Substitutions in a minibinder against a hemerythrin-like domain

The starting design was a 64-residue helical minibinder, modelled with its second and fourth helices lying against a hemerythrin-like domain-containing protein from Planctomycetia.

Target: MSTLSSSKQTTIVNAAFLQEVKDSNYELWATLHELRELVETNETGDSCRKFVLSLEHLRDSLALEFSLEETYGYITGARVLRTDATGDAECTRRQHGALYLQLQEICEQAEEAEYRGTIARDLAELMEAYAAFDSSFLAHEALEARVIDASLGKSIEQFE

Starting design: MRIRRYIRLGRYEFIKAVIELIKEFKESGSPESWKFLKEIIDNLPDKFLKEKLYKLFRFLRRRR

Structure prediction before any mutation:
Amino acid sequence: MSTLSSSKQTTIVNAAFLQEVKDSNYELWATLHELRELVETNETGDSCRKFVLSLEHLRDSLALEFSLEETYGYITGARVLRTDATGDAECTRRQHGALYLQLQEICEQAEEAEYRGTIARDLAELMEAYAAFDSSFLAHEALEARVIDASLGKSIEQFE
Amino acid sequence: MRIRRYIRLGRYEFIKAVIELIKEFKESGSPESWKFLKEIIDNLPDKFLKEKLYKLFRFLRRRR
């Protein structure tokens, strides 16, 4: 046992729950696909309004997904024996805040541009910012999949 | 209760607080707790968020 572990929150992974949440959240994935298509077509008019609405829907879907993962999928607080999977799990969980804030900033900029009547002018920059978010989110998902796979490959009875 | 605090939180913190309440009430099993939580969701002004939380509420309640 290390006393250094007792001074930090330790994260246990409920991999089955994490996988179930991701498998069940059709709206999140559908919204991501819609936004990717809108960015690829890069058209104005109805596409601008649909883009802003889709950003807002994605933000709420992401907050819901991350909140479920943090509440049921990543369990913190109690002392456990440390593993490499535990460290990667905490890193992955901690990415949620930055990803949400990145998306929220895009939403706020899009809403402001829509309010000011400049959305068509600003759309390219907003879509570029979204593409950067999309890339960051996909990297996060890849890391989280690795955490899930590592957890499923272990005997969980060895760790409390 | 803590409704006033939850209403004044940011969108992400509010959603997380609702999910944490669902978890706490699921552990209690009280019908009064579920009615209270449903009332909180019913009074949300945001139709999209409300619909997502209703879906989550029914999903988590059925897994008791």
């Amino acid at each position: 046992m290390s006393t250094l572990s007792s001074s930090k929150q330790t994260t246990i992974v409920n991999a089955a729950f994490l996988q179930e949440v991701k498998d069940s959240n059709y709206e999140l994935w559908a919204t991501l696909h819609e936004l990717r298509e809108l960015v690829e077509t890069n058209e104005t008019g109805d596409s601008c309004r649909k883009f802003v609405l889709s950003l807002e829907h994605l933000r709420d879907s992401l907050a819901l997904e991350f909140s479920l993962e943090e509440t049921y999928g990543y369990i913190t607080g109690a002392r456990v024996l440390r593993t490499d999977a535990t460290g990667d799990a905490e890193c992955t969980r901690r990415q949620h805040g930055a990803l949400y804030l990145q998306l929220q900033e895009i939403c706020e900029q899009a809403e402001e541009a829509e309010y000011r009547g400049t959305i068509a002018r600003d759309l390219a920059e907003l879509m570029e910012a979204y593409a950067a978010f999309d890339s960051s989110f996909l990297a996060h998902e890849a890391l989280e999949a690795r955490v899930i796979d590592a957890s499923l490959g272990k005997s969980i009875e060895q760790f409390e | 209760m803590r409704i006033r605090r939850y209403i004044r939180l940011g969108r992400y913190e509010f959603i997380k607080a609702v999910i944490e309440l669902i978890k706490e009430f699921k552990e209690s099993g009280s019908p009064e707790s579920w009615k209270f939580l449903k009332e909180i969701i019913d009074n949300l002004p945001d139709k999209f968020l409300k619909e997502k939380l209703y879906k989550l509420f029914r999903f988590l309640r059925r897994r008791r």

Binder Ile15, Ile19 and Leu56 gathered around target Ala63, Leu64 and Leu68. Flanking them, binder Arg11 formed a salt bridge with target Asp60, Lys16 with target Glu70, Lys52 and Lys55 with target Glu27, and Arg63 with target Glu20.

All structures and binding effects here are predictions, not experimental findings. Each step was compared with the incumbent, the best design up to that point. Residues not marked as the target's belong to the binder.

1. Changing tyrosine 12 to phenylalanine, phenylalanine 48 to arginine, lysine 55 to arginine and phenylalanine 59 to tryptophan gave a design that ranked better and became the incumbent. Phe12 gave up a hydrogen bond to target Glu70 but stayed against target Ala63, Phe66 and Tyr100. In helix 4, Arg48 hydrogen-bonded to target His57, and Arg55 kept the salt bridge. Where phenylalanine had only grazed target Glu20, the larger Trp59 covered target Phe17, Glu20, Ser24 and Leu68. The individual contributions could not be separated.

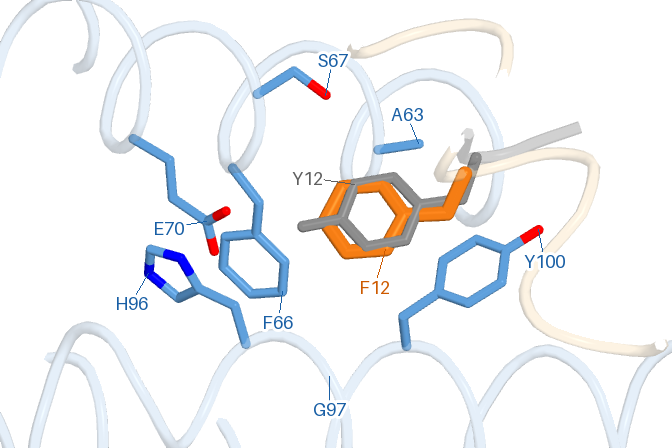
Tyrosine 12 to phenylalanine near target Ala63, Phe66, Glu70 and Tyr100, with the old side chain gray, the new one orange and target residues blue. Here and below, any dashes link polar atoms that lie close in one sampled model; a bond that most other predictions lack is treated as absent in the text.

2. With arginine 5 changed to methionine and lysine 52 to tyrosine, the design ranked far worse. No reliable binding arrangement emerged. Arg5 had no lasting contact, whereas Lys52 had paired with target Glu27 and hydrogen-bonded to target Ser61, so losing its charge was the likelier cause.

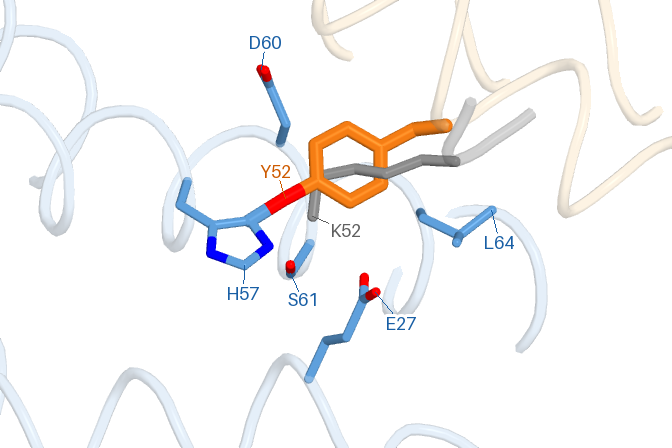
Lysine 52 to tyrosine near target Glu27, Ser61 and Leu64.

3. Substituting arginine 5 to asparagine and arginine 11 to histidine lowered predicted affinity. Asn5 reached target Leu101, but His11, in helix 2, rested on target Tyr100 and lacked the salt bridge to target Asp60. A shorter, mostly neutral side chain probably could not replace that pairing.

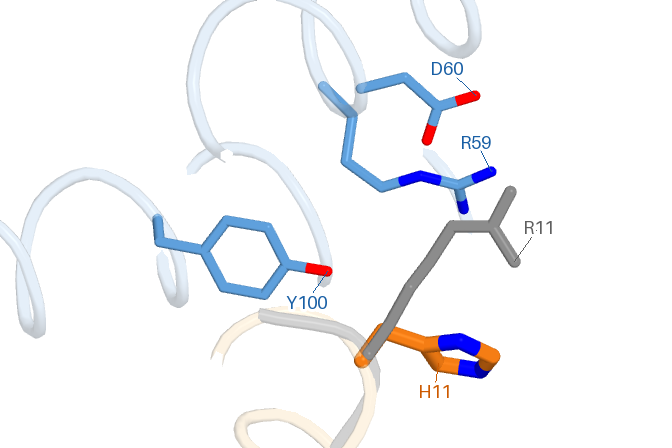
Arginine 11 to histidine near target Arg59, Asp60 and Tyr100.

4. Changing isoleucine 19 to valine and isoleucine 40 to leucine raised predicted affinity, and both were carried forward. The smaller Val19 exchanged target Leu64 for Tyr72 while staying on target Ser67, Leu68 and Thr71. Lys16 gained a backbone hydrogen bond with target Ser67, perhaps reflecting closer seating of helix 2. Position 40, in helix 3, made no persistent contact, though an internal effect remained possible.

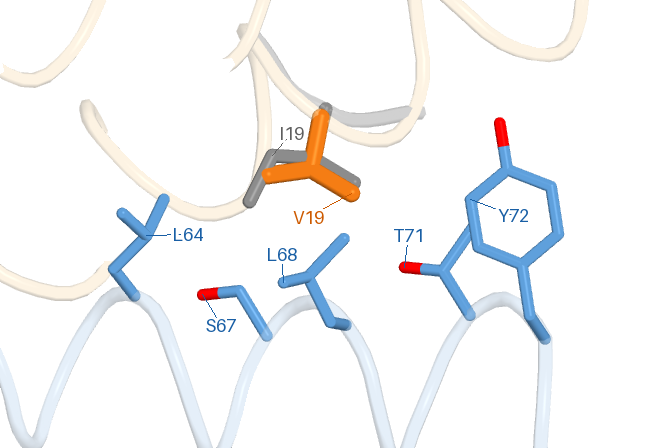
Isoleucine 19 to valine among target Leu64, Ser67, Leu68, Thr71 and Tyr72.

5. The variant carrying lysine 16 to asparagine and tryptophan 59 to histidine ranked far worse. It could not be placed on the target with confidence. Neutral asparagine could not reproduce the salt bridge to target Glu70, and histidine offered less surface to target Ser24 and Leu68; either might have mattered.

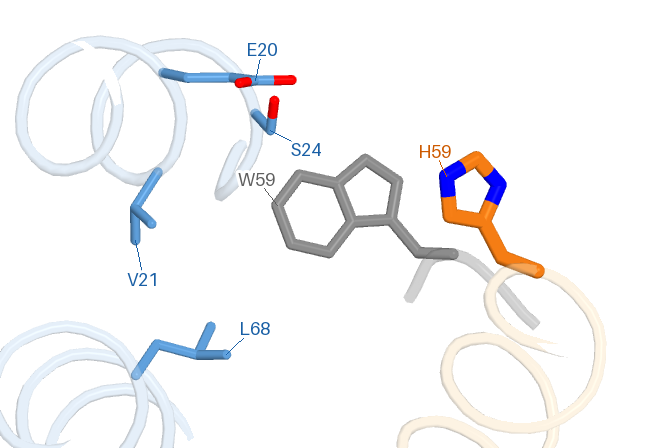
Tryptophan 59 to histidine, overlaid on the incumbent's pose, near target Glu20, Ser24 and Leu68.

6. After isoleucine 15 was changed to methionine and lysine 23 to glutamate, predicted affinity was much lower. Met15 still met target Ala63 and Leu64. Glu23 hydrogen-bonded to target Tyr72 but lost the lysine's bond to the backbone of target Thr71. A carboxylate cannot donate to a backbone carbonyl, which may have made charge reversal costly here.

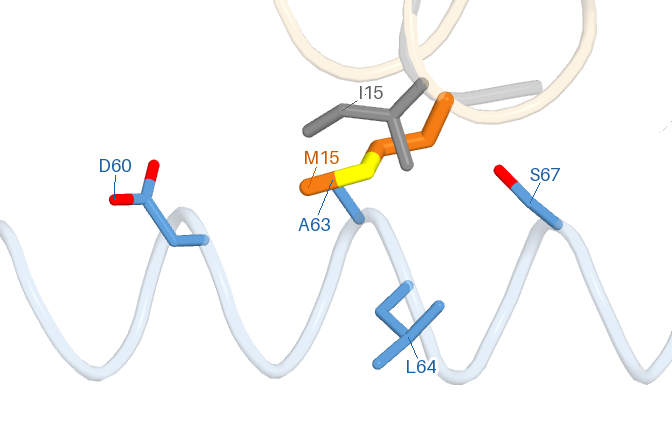
Isoleucine 15 to methionine near target Ala63 and Leu64.

7. Arginine 11 to phenylalanine, with leucine 56 to lysine, ranked worse. The binder shifted, and Phe11 lay against target Asp60 and Ala63 without a salt bridge. Lys56 kept target Leu68 but lost Leu64, and its charge plausibly suited this hydrophobic patch poorly.

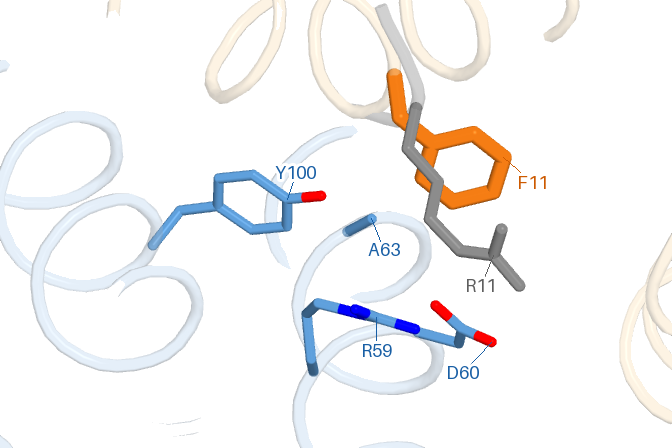
Arginine 11 to phenylalanine near target Arg59, Asp60 and Ala63.

8. Changing tryptophan 59 to glutamine and leucine 60 to methionine left predicted affinity about level, and the incumbent stayed. Gln59 made no lasting contact, and Met60 kept target Tyr72 but not Leu68. The contacts did not explain this tolerance. Trp59 appeared dispensable here, which pointed suspicion for step 5 toward the loss of Lys16.

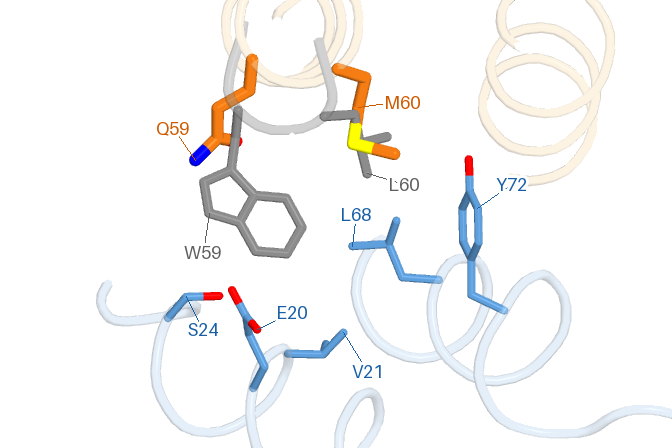
Tryptophan 59 to glutamine and leucine 60 to methionine near target Glu20, Ser24, Leu68 and Tyr72.

9. Substituting arginine 11 to leucine and lysine 52 to arginine produced a design that ranked far worse. Arg52 preserved the bonds to target Glu27 and Ser61, while Leu11 only brushed target Arg59, Asp60 and Tyr100. Losing the Asp60 salt bridge again seemed harmful, although the bulkier Arg52 may have added to the cost.

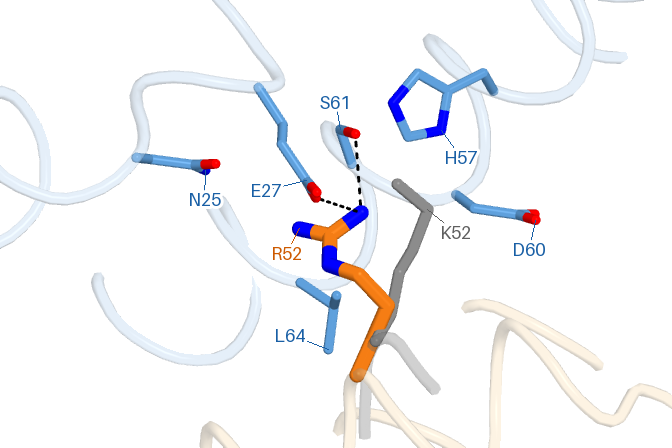
Lysine 52 to arginine near target Glu27, Ser61 and Leu64.

10. With isoleucine 15 changed to leucine and arginine 48 to lysine, predicted affinity fell sharply. Leu15 retained target Leu64 but lost Ala63, and Lys48 no longer engaged target His57. Lys23 also lost its bond to target Thr71. Side-chain shape seemed to matter even with hydrophobicity and charge conserved.

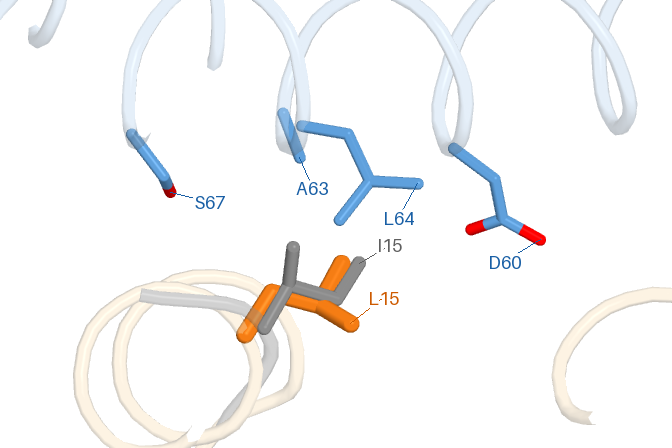
Isoleucine 15 to leucine near target Ala63 and Leu64.

11. Glycine 10 to proline, together with leucine 56 to isoleucine, ranked better, giving a new incumbent. Ile56 lay on target Leu64 and Leu68 as leucine had. Pro10 made no persistent contact but may have stiffened the loop before helix 2. Elsewhere, Lys23 gained a backbone hydrogen bond with target Tyr72 and Arg55 reached target Tyr26, suggesting a subtle improvement in fit.

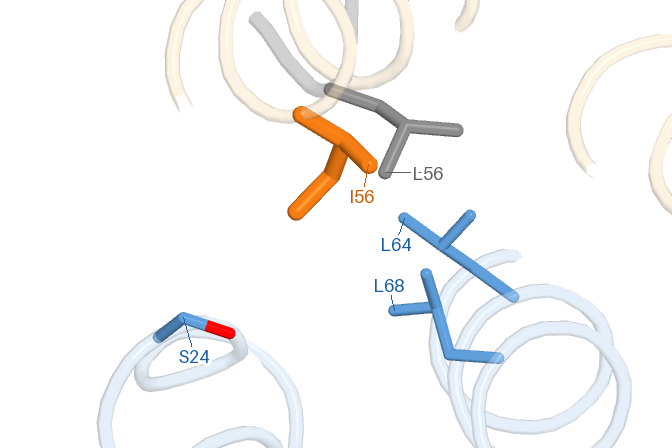
Leucine 56 to isoleucine near target Ser24, Leu64 and Leu68.

12. When lysine 23 was changed to glutamate and leucine 49 to threonine, the design ranked far worse. Its position on the target became uncertain. Leu49 had rested against target Asp60, and Lys23 had bonded to target Thr71 and Tyr72. As in step 6, glutamate seemed ill-suited to position 23, though it was never tested alone.

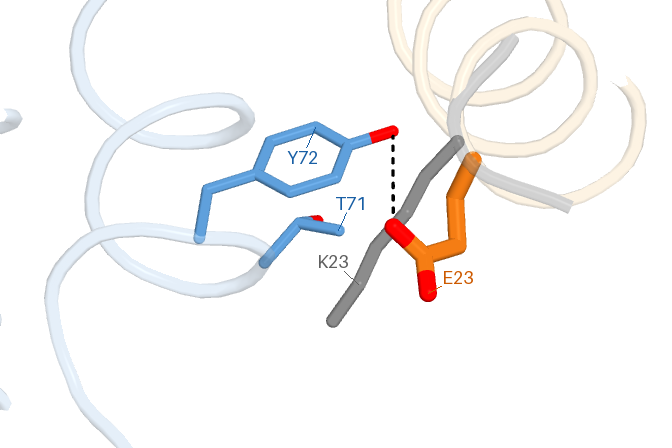
Lysine 23 to glutamate near target Thr71 and Tyr72.

13. Combining leucine 49 to arginine, lysine 52 to aspartate, isoleucine 56 to valine and arginine 63 to methionine gave much lower predicted affinity. No dependable complex was modelled. The substitutions removed the positive partners of target Glu27 at position 52 and target Glu20 at position 63, and shortened the side chain on target Leu64 and Leu68. Asp52 might also have repelled nearby target carboxylates.

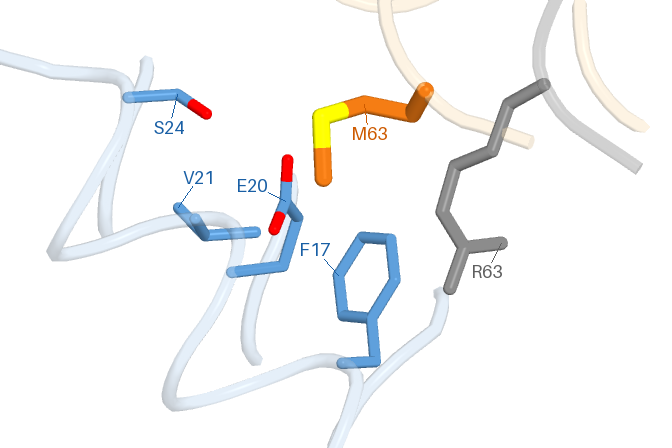
Arginine 63 to methionine near target Phe17 and Glu20.

14. Aspartate 46 to arginine, paired with leucine 53 to isoleucine, ranked far worse. Yet Arg46, in a loop, replaced a like-charge approach to target Asp60 with salt bridges to target Glu56 and Asp60, and Ile53 packed more fully on target Leu64. Arg46 also came near the positive target Arg59, and Arg11 lost its packing on target Asp60, but the contacts did not clearly account for so large a drop.

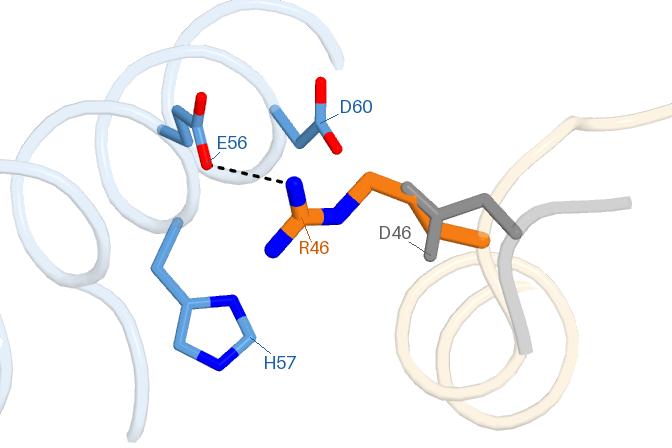
Aspartate 46 to arginine near target Glu56, His57 and Asp60.

15. Changing isoleucine 22 to leucine and arginine 63 to serine greatly lowered predicted affinity. Position 22 only skimmed target Tyr72 either way. Ser63, near the C-terminus, lost both the packing on target Phe17 and the salt bridge to target Glu20, suggesting that this site needed a long, positive side chain.

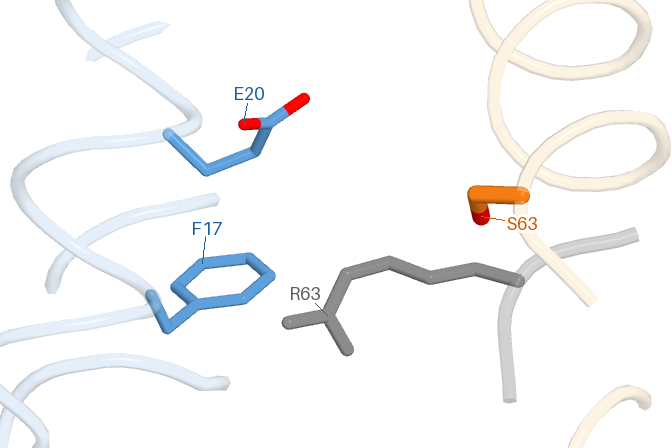
Arginine 63 to serine near target Phe17 and Glu20.

16. A design with lysine 16 to asparagine, arginine 48 to histidine, tryptophan 59 to serine and leucine 60 to isoleucine ranked far worse. Its placement was unresolved. The original residues had engaged target Glu70, His57 and the surface around Phe17 and Leu68. No single cause could be assigned, although Asn16 had also featured in step 5.

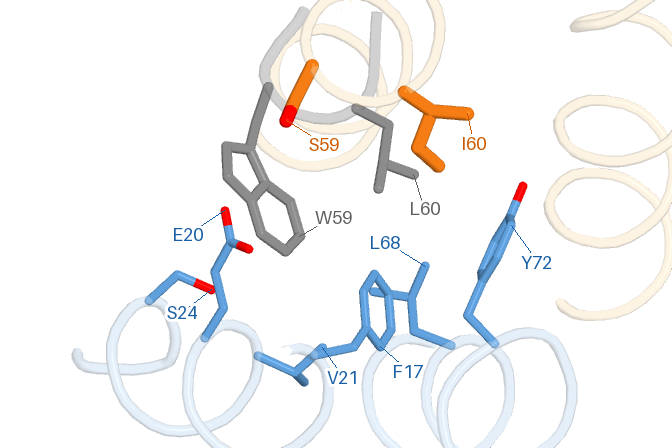
Tryptophan 59 to serine and leucine 60 to isoleucine near target Phe17, Ser24, Leu68 and Tyr72.

17. With isoleucine 15 changed to threonine and leucine 60 to valine, predicted affinity was far lower. Thr15 still touched target Ala63 and Leu64 but brought a hydroxyl to a nonpolar site. The shorter Val60 kept target Tyr72 and lost Phe17 and Leu68. Both probably thinned the hydrophobic packing.

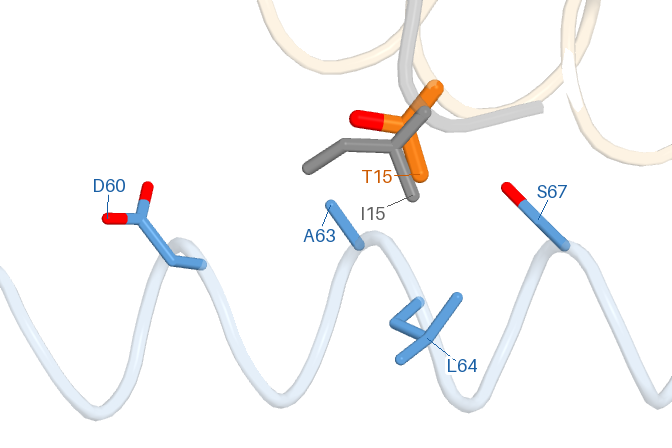
Isoleucine 15 to threonine near target Ala63 and Leu64.

The best design was the incumbent from step 11, carrying the substitutions of steps 1, 4 and 11. It ranked far better than the start, and its interface was predicted with confidence.

Final design: MRIRRYIRLPRFEFIKAVVELIKEFKESGSPESWKFLKELIDNLPDKRLKEKLYRIFRWLRRRR

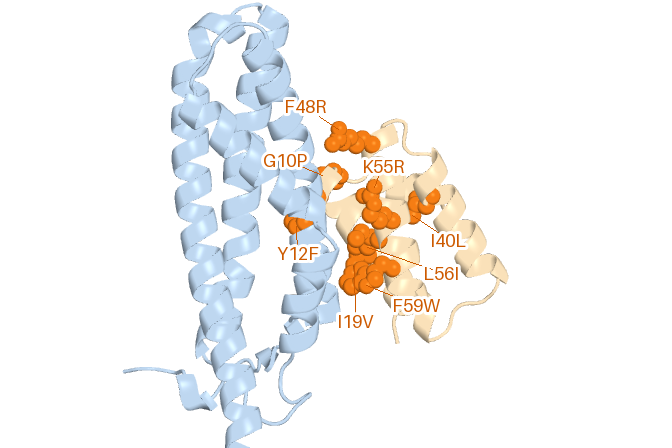
The final complex, with the target pale blue, the binder pale orange and side chains that differ from the start as orange spheres.

The predictions favored a hydrophobic center, although substitutions always came in groups and single-position preferences remained inferences. Phe12 covered target Phe66 and Tyr100, and Ile15 covered target Ala63 and Leu64. Compact, branched Val19 and Ile56 met target Leu68, while Leu60 spanned target Phe17, Leu68 and Tyr72. Trp59 made broad contact but appeared replaceable.

Around this center, the predictions favored long, positive side chains: Arg11 for target Asp60, Lys16 for target Glu70, Lys52 and Arg55 for target Glu27, and Arg63 for target Glu20. Lys23 and Arg48 supplied hydrogen bonds to the target's Thr71 backbone and His57, respectively. The predictions argued against neutralizing or reversing these charges, replacing Ile15 even conservatively, placing a charge at position 56, or assuming that an added salt bridge, as at position 46, would improve a design.